Side-chain replacements in a minibinder against a bacterial STAS domain-containing protein

The starting design is a 70-residue minibinder whose three helices lie against a mostly helical face of its target, a bacterial STAS domain-containing protein. All structures and outcomes here are computed, and none has been measured.

Target sequence: MTMEFATEIVGEKGYIRVNGDLDSEASGEALRKAFNEIFDKGKRTVVLDLSGVQIINSYGIGKVLMCYKRLKAENGVLMVKPLQGFVKEAFELLMLDKLIQIAG

Starting binder: STRPYFEFLEDLSDSGTPAERTFHGLVDLAMDGLQAVIENGSLGRAEKRAETRKIQEAHKARVLALIESQ

Modelled complex:
């Protein structure tokens, strides 16, 4: 499936907007690269916008956790927004909403 | 308690260790169950919530068993 990642830096926050599914190793790798772009510029507050994601699997979940782990190691924060549809149900099922901050 | 569960998640890497591959399978199993509940037109909202809670408890138990086996 075609996926698109948009990154933006506003002040001390980095934003990643995902349009497409997080259901493959390739999509997970693309997320990692988008995250690295922001992380390598020194931003440690990152907002991951998953509103354009309908399907996520364990590879997608794993890469979100990698982003979380890397930020936590540097006293940063990963926020996910908005949680809706299947992605919301999946996050709640896996208790990721209790680990990762949920924005708006 | 969910602390061992979260601590395991924080120890994961994307290197593809056997434990990580097993964990990926457990996540997919739980999410397949969730999808089946969502698609079950015979279940009302309360029944879907109850079935989802059962899937979550089973997932927690399987992950804790994986952790204990390490």
């Amino acid at each position: 499936m075609t996926m698109e990642f948009a990154t933006e830096i506003v002040g001390e926050k980095g934003y990643i907007r995902v349009n497409g599914d997080l259901d493959s190793e390739a999509s997970g790798e693309a997320l990692r690269k988008a995250f690295n772009e922001i992380f390598d510029k020194g931003k440690r507050t990152v907002v991951l916008d998953l509103s354009g994601v309908q399907i996520i699997n364990s590879y997608g979940i794993g890469k979100v956790l990698m982003c979380y782990k890397r930020l936590k190691a540097e006293n940063g924060v990963l926020m996910v927004k908005p949680l809706q549809g299947f992605v919301k149900e999946a996050f709640e099922l896996l208790m990721l909403d209790k680990l990762i901050q949920i924005a708006g | 308690s969910t602390r061992p569960y979260f601590e395991f998640l924080e120890d994961l890497s994307d290197s593809g260790t056997p434990a990580e591959r097993t964990f990926h399978g457990l996540v997919d199993l739980a999410m397949d169950g969730l999808q089946a509940v969502i698609e079950n037109g015979s279940l009302g909202r309360a029944e879907k919530r109850a079935e989802t809670r059962k899937i979550q408890e089973a997932h927690k138990a399987r992950v804790l068993a994986l952790i204990e086996s390490q």

Binder helix 1 sets Y5, F6 and L9 against a hydrophobic patch of target L65, L94, M95 and L99, and the following loop passes target M66 and K69. Helix 2 hydrogen-bonds to target S58 through H24 and D28, then runs along target F86 and A90. Helix 3 covers target E92 to M95. Every replacement is made in the binder and judged against the current lead, initially this design.

Variant 1. M31, in helix 2, rests on target I56, N57 and F86. What does M31->L do?

Result: It is predicted to boost binding and becomes the current lead. L31 gives up I56 but adds target A90 and L94, while binder D14 loses its salt bridge to target K63 and its contact with M66. Branched leucine probably fits this nonpolar surface better than flexible methionine.

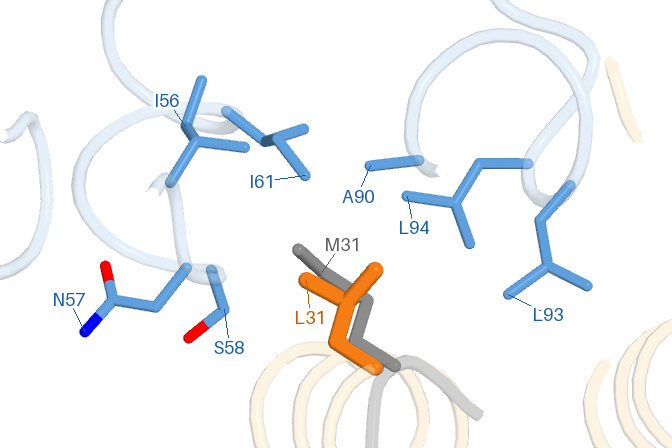
M31->L near target N57, A90 and L94, with the old side chain gray, the new one orange and target residues blue. These views use one predicted model apiece and draw its polar contacts as dashes; the discussion ignores those that don't recur across predictions.

Variant 2. Y5, in helix 1, lies against target L94 and M95 and hydrogen-bonds to the L94 backbone; V27, in helix 2, touches target S58 and L94. How does Y5->H/V27->L fare?

Result: It underperforms badly in silico. H5 only grazes M95, and although L27 adds target I61, binder L31 loses L94. Histidine may be too short to stand in for tyrosine, or leucine may crowd its neighbor; the pair cannot separate these explanations.

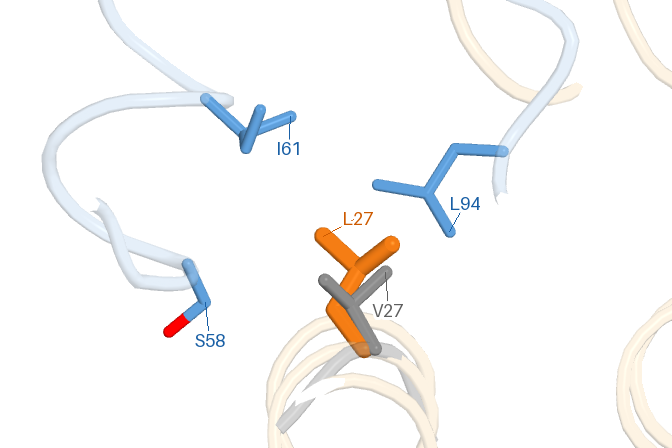
V27->L beside target S58, I61 and L94.

Variant 3. In the current lead, loop residue D14 just brushes target K69. What follows from D14->F?

Result: The variant comes out ahead in the prediction and is carried forward. F14 lies across target L65, M66 and K69, binder L9 gains target L99, and the backbone of binder L12 hydrogen-bonds to K69. The ring likely covers hydrophobic surface that a charged aspartate could not use.

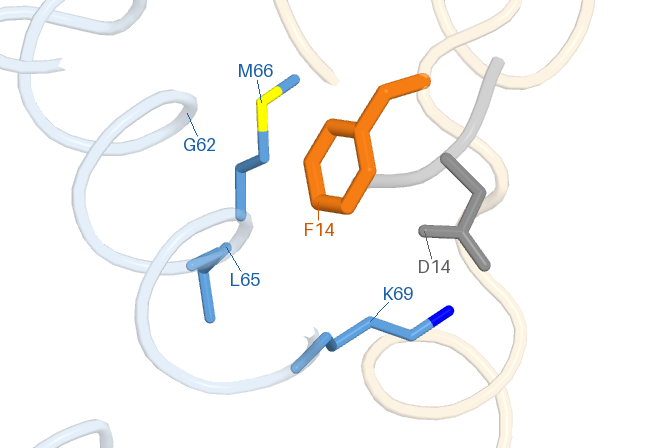
D14->F with target G62, L65, M66 and K69.

Variant 4. D11, in helix 1, has only slight contact with target K69. Does D11->S matter?

Result: It is predicted to be neutral and is not kept. Serine is equally peripheral, which may explain the tie, although binder F14 gains target G62.

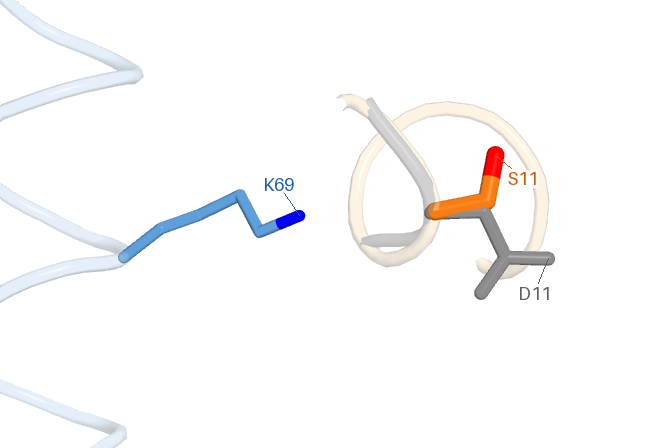
D11->S near target K69.

Variant 5. Q56, in helix 3, touches target L93 and hydrogen-bonds to the backbone of E92 and L93. What happens with Q56->F?

Result: The prediction is about level, so Q56 stays. F56 rests on target L93 and M95, and the added nonpolar contact plausibly offsets the lost hydrogen bonds.

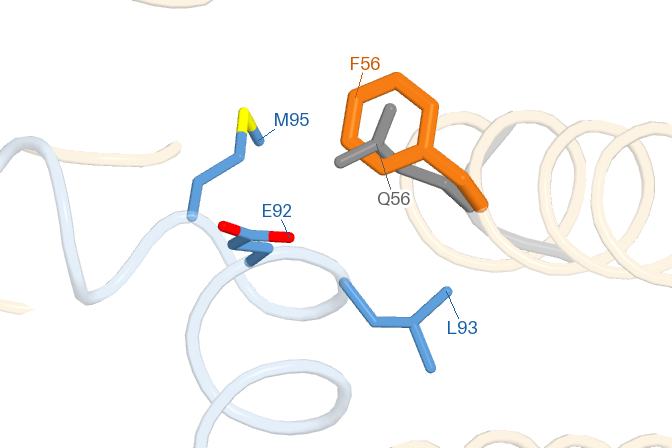
Q56->F beside target E92, L93 and M95.

Variant 6. H24, in helix 2, contacts target S58 and hydrogen-bonds to its backbone; K60, in helix 3, leans on target M95. How does H24->F/K60->L compare?

Result: It outperforms the current lead in silico, and both replacements are kept. F24 loses the hydrogen bond but spans target S58 and G62, binder F14 also reaches G62, and L60 hardly meets M95. A more hydrophobic cover near S58 may help, but neither replacement is tested alone.

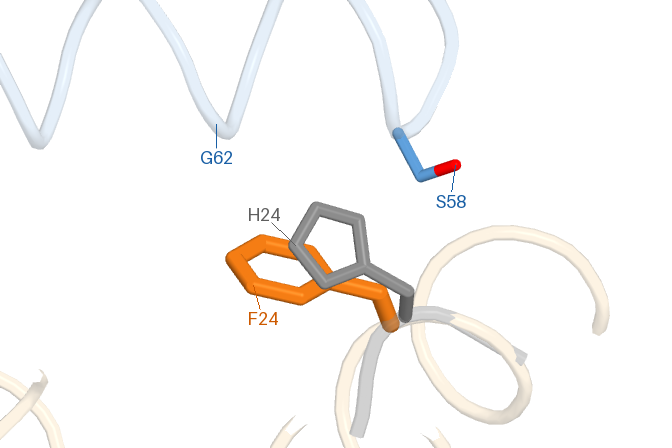
H24->F with target S58 and G62.

Variant 7. Binder Y5 still touches target L94 and M95, binder Q56 touches target L93, and both hydrogen-bond to the target backbone. What does Y5->A/Q56->L do?

Result: It is predicted to diminish binding sharply. The binder has no reliable placement, so new contacts cannot be read. Since position 56 tolerated phenylalanine, losing the tyrosine is the likelier cause, though leucine may contribute.

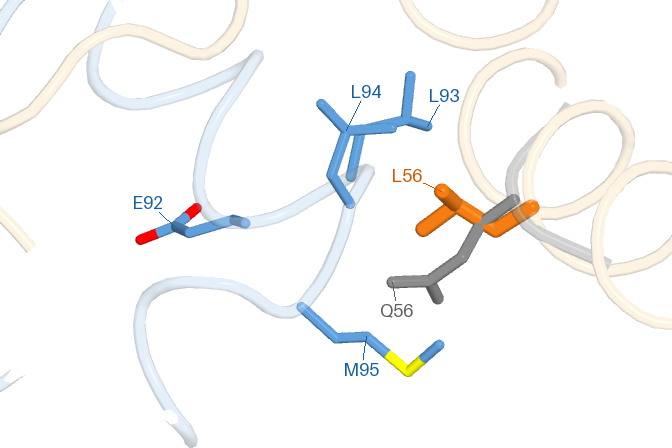
Q56->L, laid onto the earlier design's pose, near target E92, L93, L94 and M95.

Variant 8. I38, in helix 2, sits against target F86 and E89. What is the effect of I38->H?

Result: It ties in silico and is set aside. H38 keeps both contacts and hydrogen-bonds to E89, while binder Q35 settles against F86. The new bond may do little more than replace bonds to water.

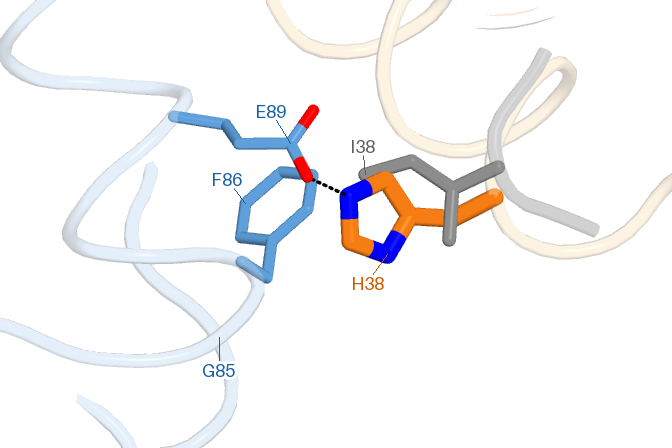
I38->H beside target F86 and E89.

Variant 9. Q35, in helix 2, skims target I55 and F86. How does Q35->R fare?

Result: Predicted binding is about unchanged, and Q35 remains. Arginine skims the same residues, neither of which offers its charge a partner.

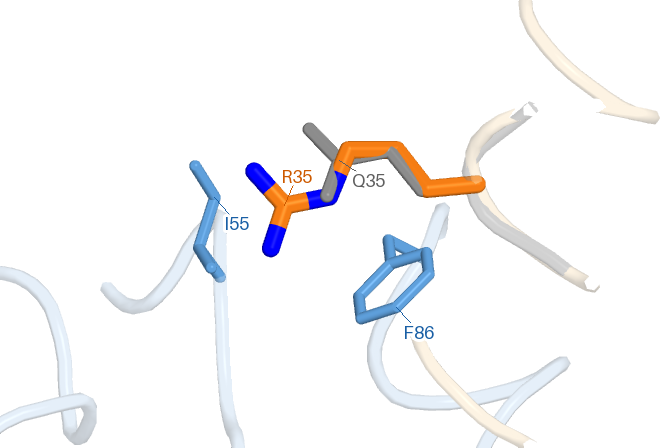
Q35->R near target I55 and F86.

Variant 10. Loop residue S13 grazes target K69, while D28, in helix 2, hydrogen-bonds to the side chain and backbone of target S58. What comes of S13->A/D28->N?

Result: The pair is predicted to be neutral and is not adopted. A13 has no lasting target contact, N28 keeps the bonds to S58, and binder L31 gains target F86. Those bonds apparently do not require a negative charge.

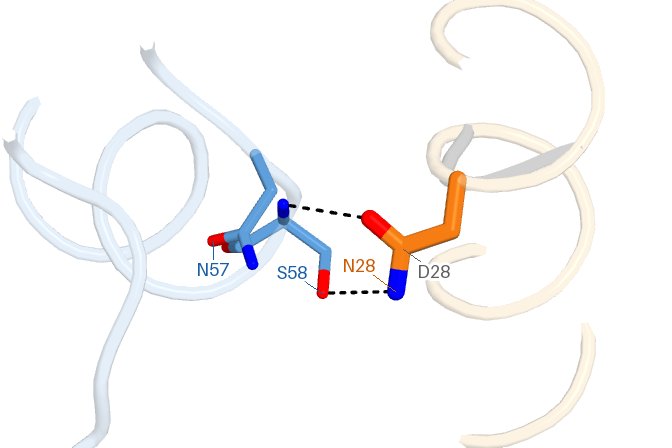
D28->N with target N57 and S58.

Variant 11. L9, in helix 1, touches target L99, and V27, in helix 2, nestles among target S58, I61 and L94. What does L9->Q/V27->Q do?

Result: It comes out far behind in the prediction, with no dependable bound arrangement. Burying polar amides against largely hydrophobic surface is probably costly, but the loss cannot be assigned to either position.

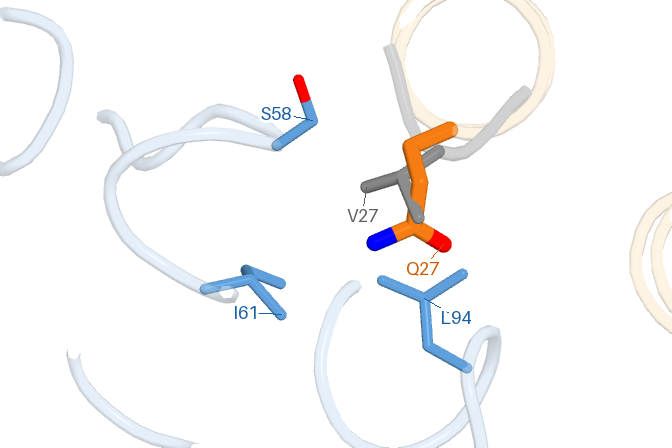
V27->Q among target S58, I61 and L94.

Variant 12. L31, in helix 2, contacts target N57, A90 and L94; binder I55, in helix 3, contacts target L93. How does L31->I/I55->Y compare?

Result: It draws level in silico, leaving the current lead in place. I31 trades A90 for target F86, Y55 only brushes L93, and binder Q56 loses its bond to that residue's backbone. New contacts from binder A30, Q35 and L60 may compensate.

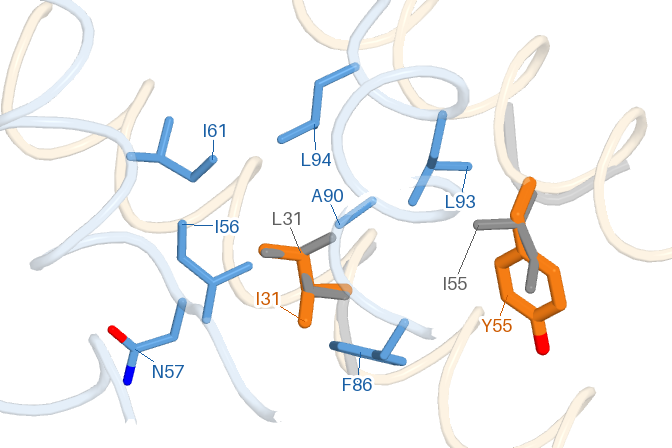
L31->I/I55->Y with target N57, F86, A90, L93 and L94.

Variant 13. Binder L9 rests on target L99, and T52, in helix 3, lightly meets target L93. What happens with L9->Y/T52->S?

Result: Predicted binding holds about steady, and neither is kept. Y9 reaches target L65, L96 and L99 and hydrogen-bonds to the L94 backbone, while S52 stays marginal. Binder L12 loses its bond to target K69 and binder V27 loses target I61, perhaps cancelling the gains.

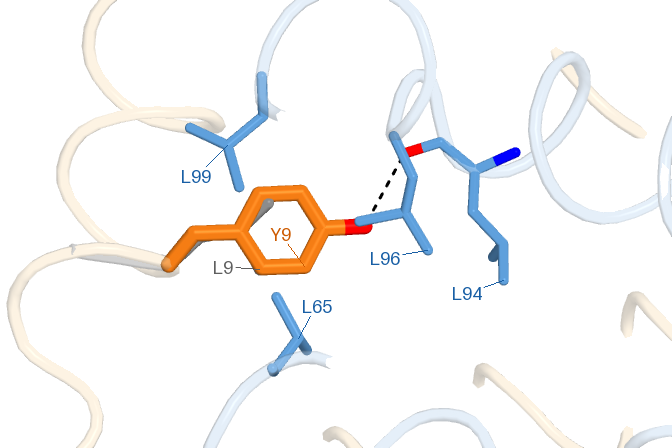
L9->Y among target L65, L94, L96 and L99.

Variant 14. Binder D11 and T52 sit at the fringes of target K69 and L93, respectively. Does D11->S/T52->I shift the balance?

Result: It is predicted to be neutral, so the current lead stands. S11 grazes K69, I52 grazes target E89 and L93, and binder Q35 gains target F86. Both replaced positions seem too peripheral to matter much.

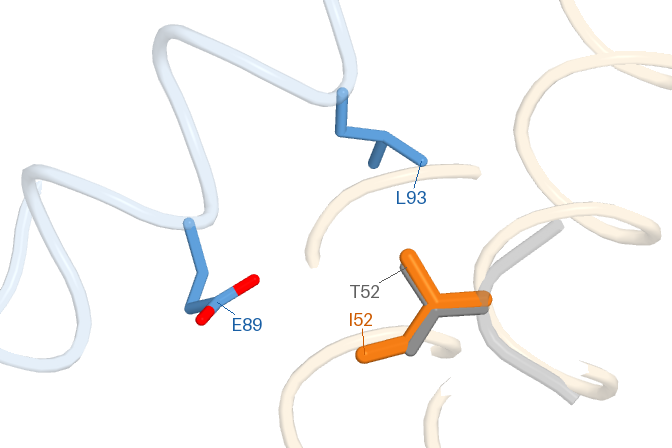
T52->I near target E89 and L93.

Variant 15. S13, in the binder loop, makes glancing contact with target K69. What does S13->E bring?

Result: It finishes about even in the prediction and is dropped. Despite the nearby lysine, E13 forms no salt bridge or other persistent target contact, so it probably faces solvent.

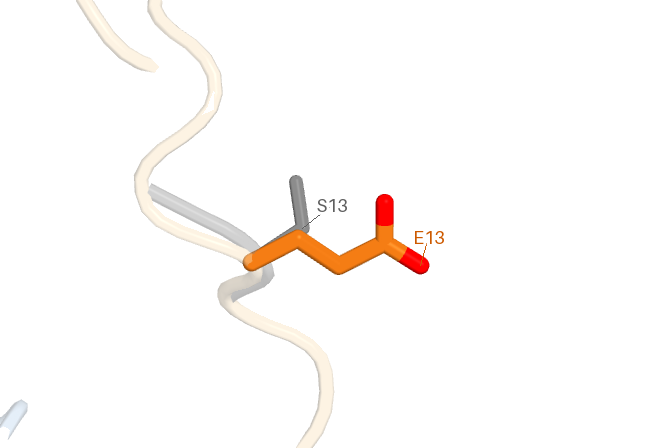
S13->E, with no target residue close enough to draw.

Variant 16. E10, in helix 1, lies against target Y68 and K72, hydrogen-bonding to the first and forming a salt bridge with the second; its backbone bonds to target K69. How does E10->A fare?

Result: It performs about equally in silico, and E10 is retained. A10 keeps only the backbone bond, and binder F14 loses target G62. Exposed polar interactions often barely repay the cost of shedding water, which may be the case here.

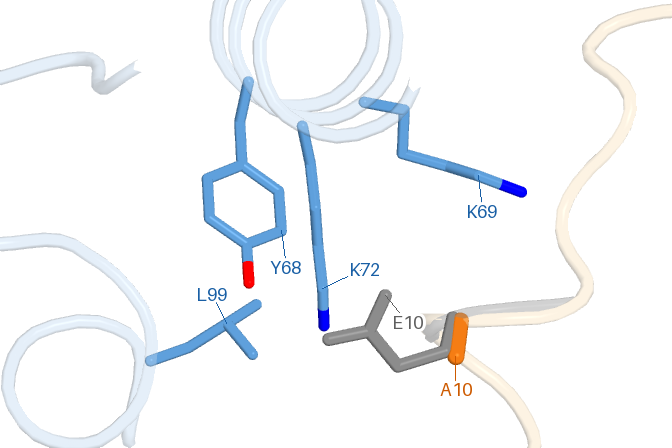
E10->A beside target Y68, K69 and K72.

Variant 17. F24, in helix 2, covers target S58 and G62. What is the effect of F24->L?

Result: It is predicted to be neutral, and F24 stays. L24 touches only S58, suggesting that neither the aromatic ring nor its G62 contact is essential.

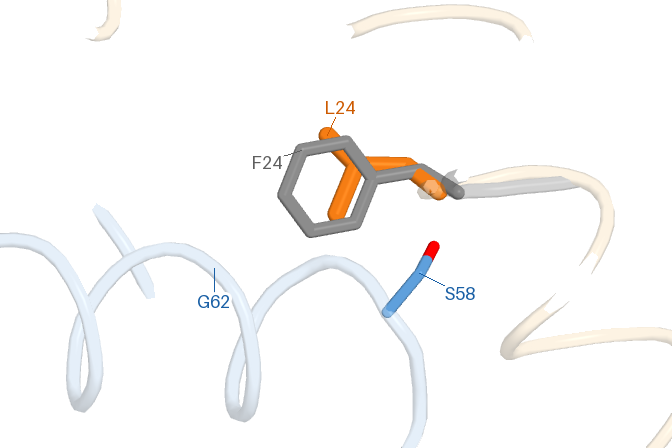
F24->L with target S58 and G62.

The best design overall is variant 6, which carries D14->F/H24->F/M31->L/K60->L. It comes out far ahead of the start in the prediction, with a confidently modelled interface.

Final binder: STRPYFEFLEDLSFSGTPAERTFFGLVDLALDGLQAVIENGSLGRAEKRAETRKIQEAHLARVLALIESQ

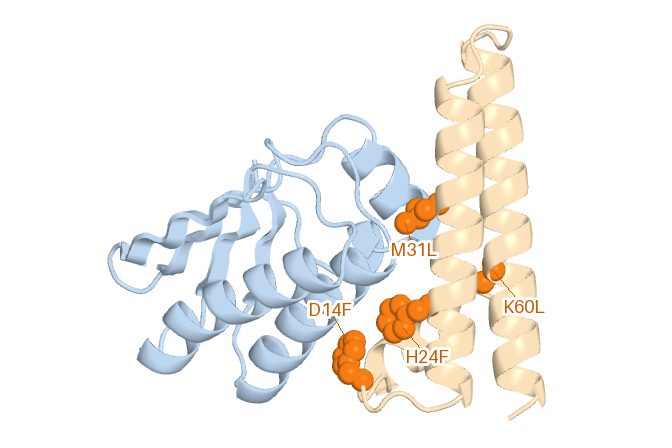
The whole final complex, with the target pale blue, the binder pale orange and side chains that differ from the start as orange spheres.

Against this target, the predictions favor hydrophobic coverage of two regions, S58 to K69 and F86 to L99. On the binder, the clearest gains come from phenylalanine at 14, over target L65 and M66, and leucine at 31, against target A90 and L94. Nonpolar residues at 24 and 60 are favored as a pair, with phenylalanine or leucine serving at 24. Tyrosine at 5, valine at 27 and leucine or tyrosine at 9 appear to carry the core, although that evidence comes from paired replacements. Binder F6, L34 and H59 also line the interface but are untested.

Polar positions look more forgiving in the predictions. Aspartate or asparagine at binder position 28 can bond to target S58, the side-chain bonds of E10 and Q56 appear replaceable, and the changes tried at 11, 13, 35, 38 and 52 offer little. The predictions argue against shrinking Y5, and against putting polar amides at 9 and 27 together.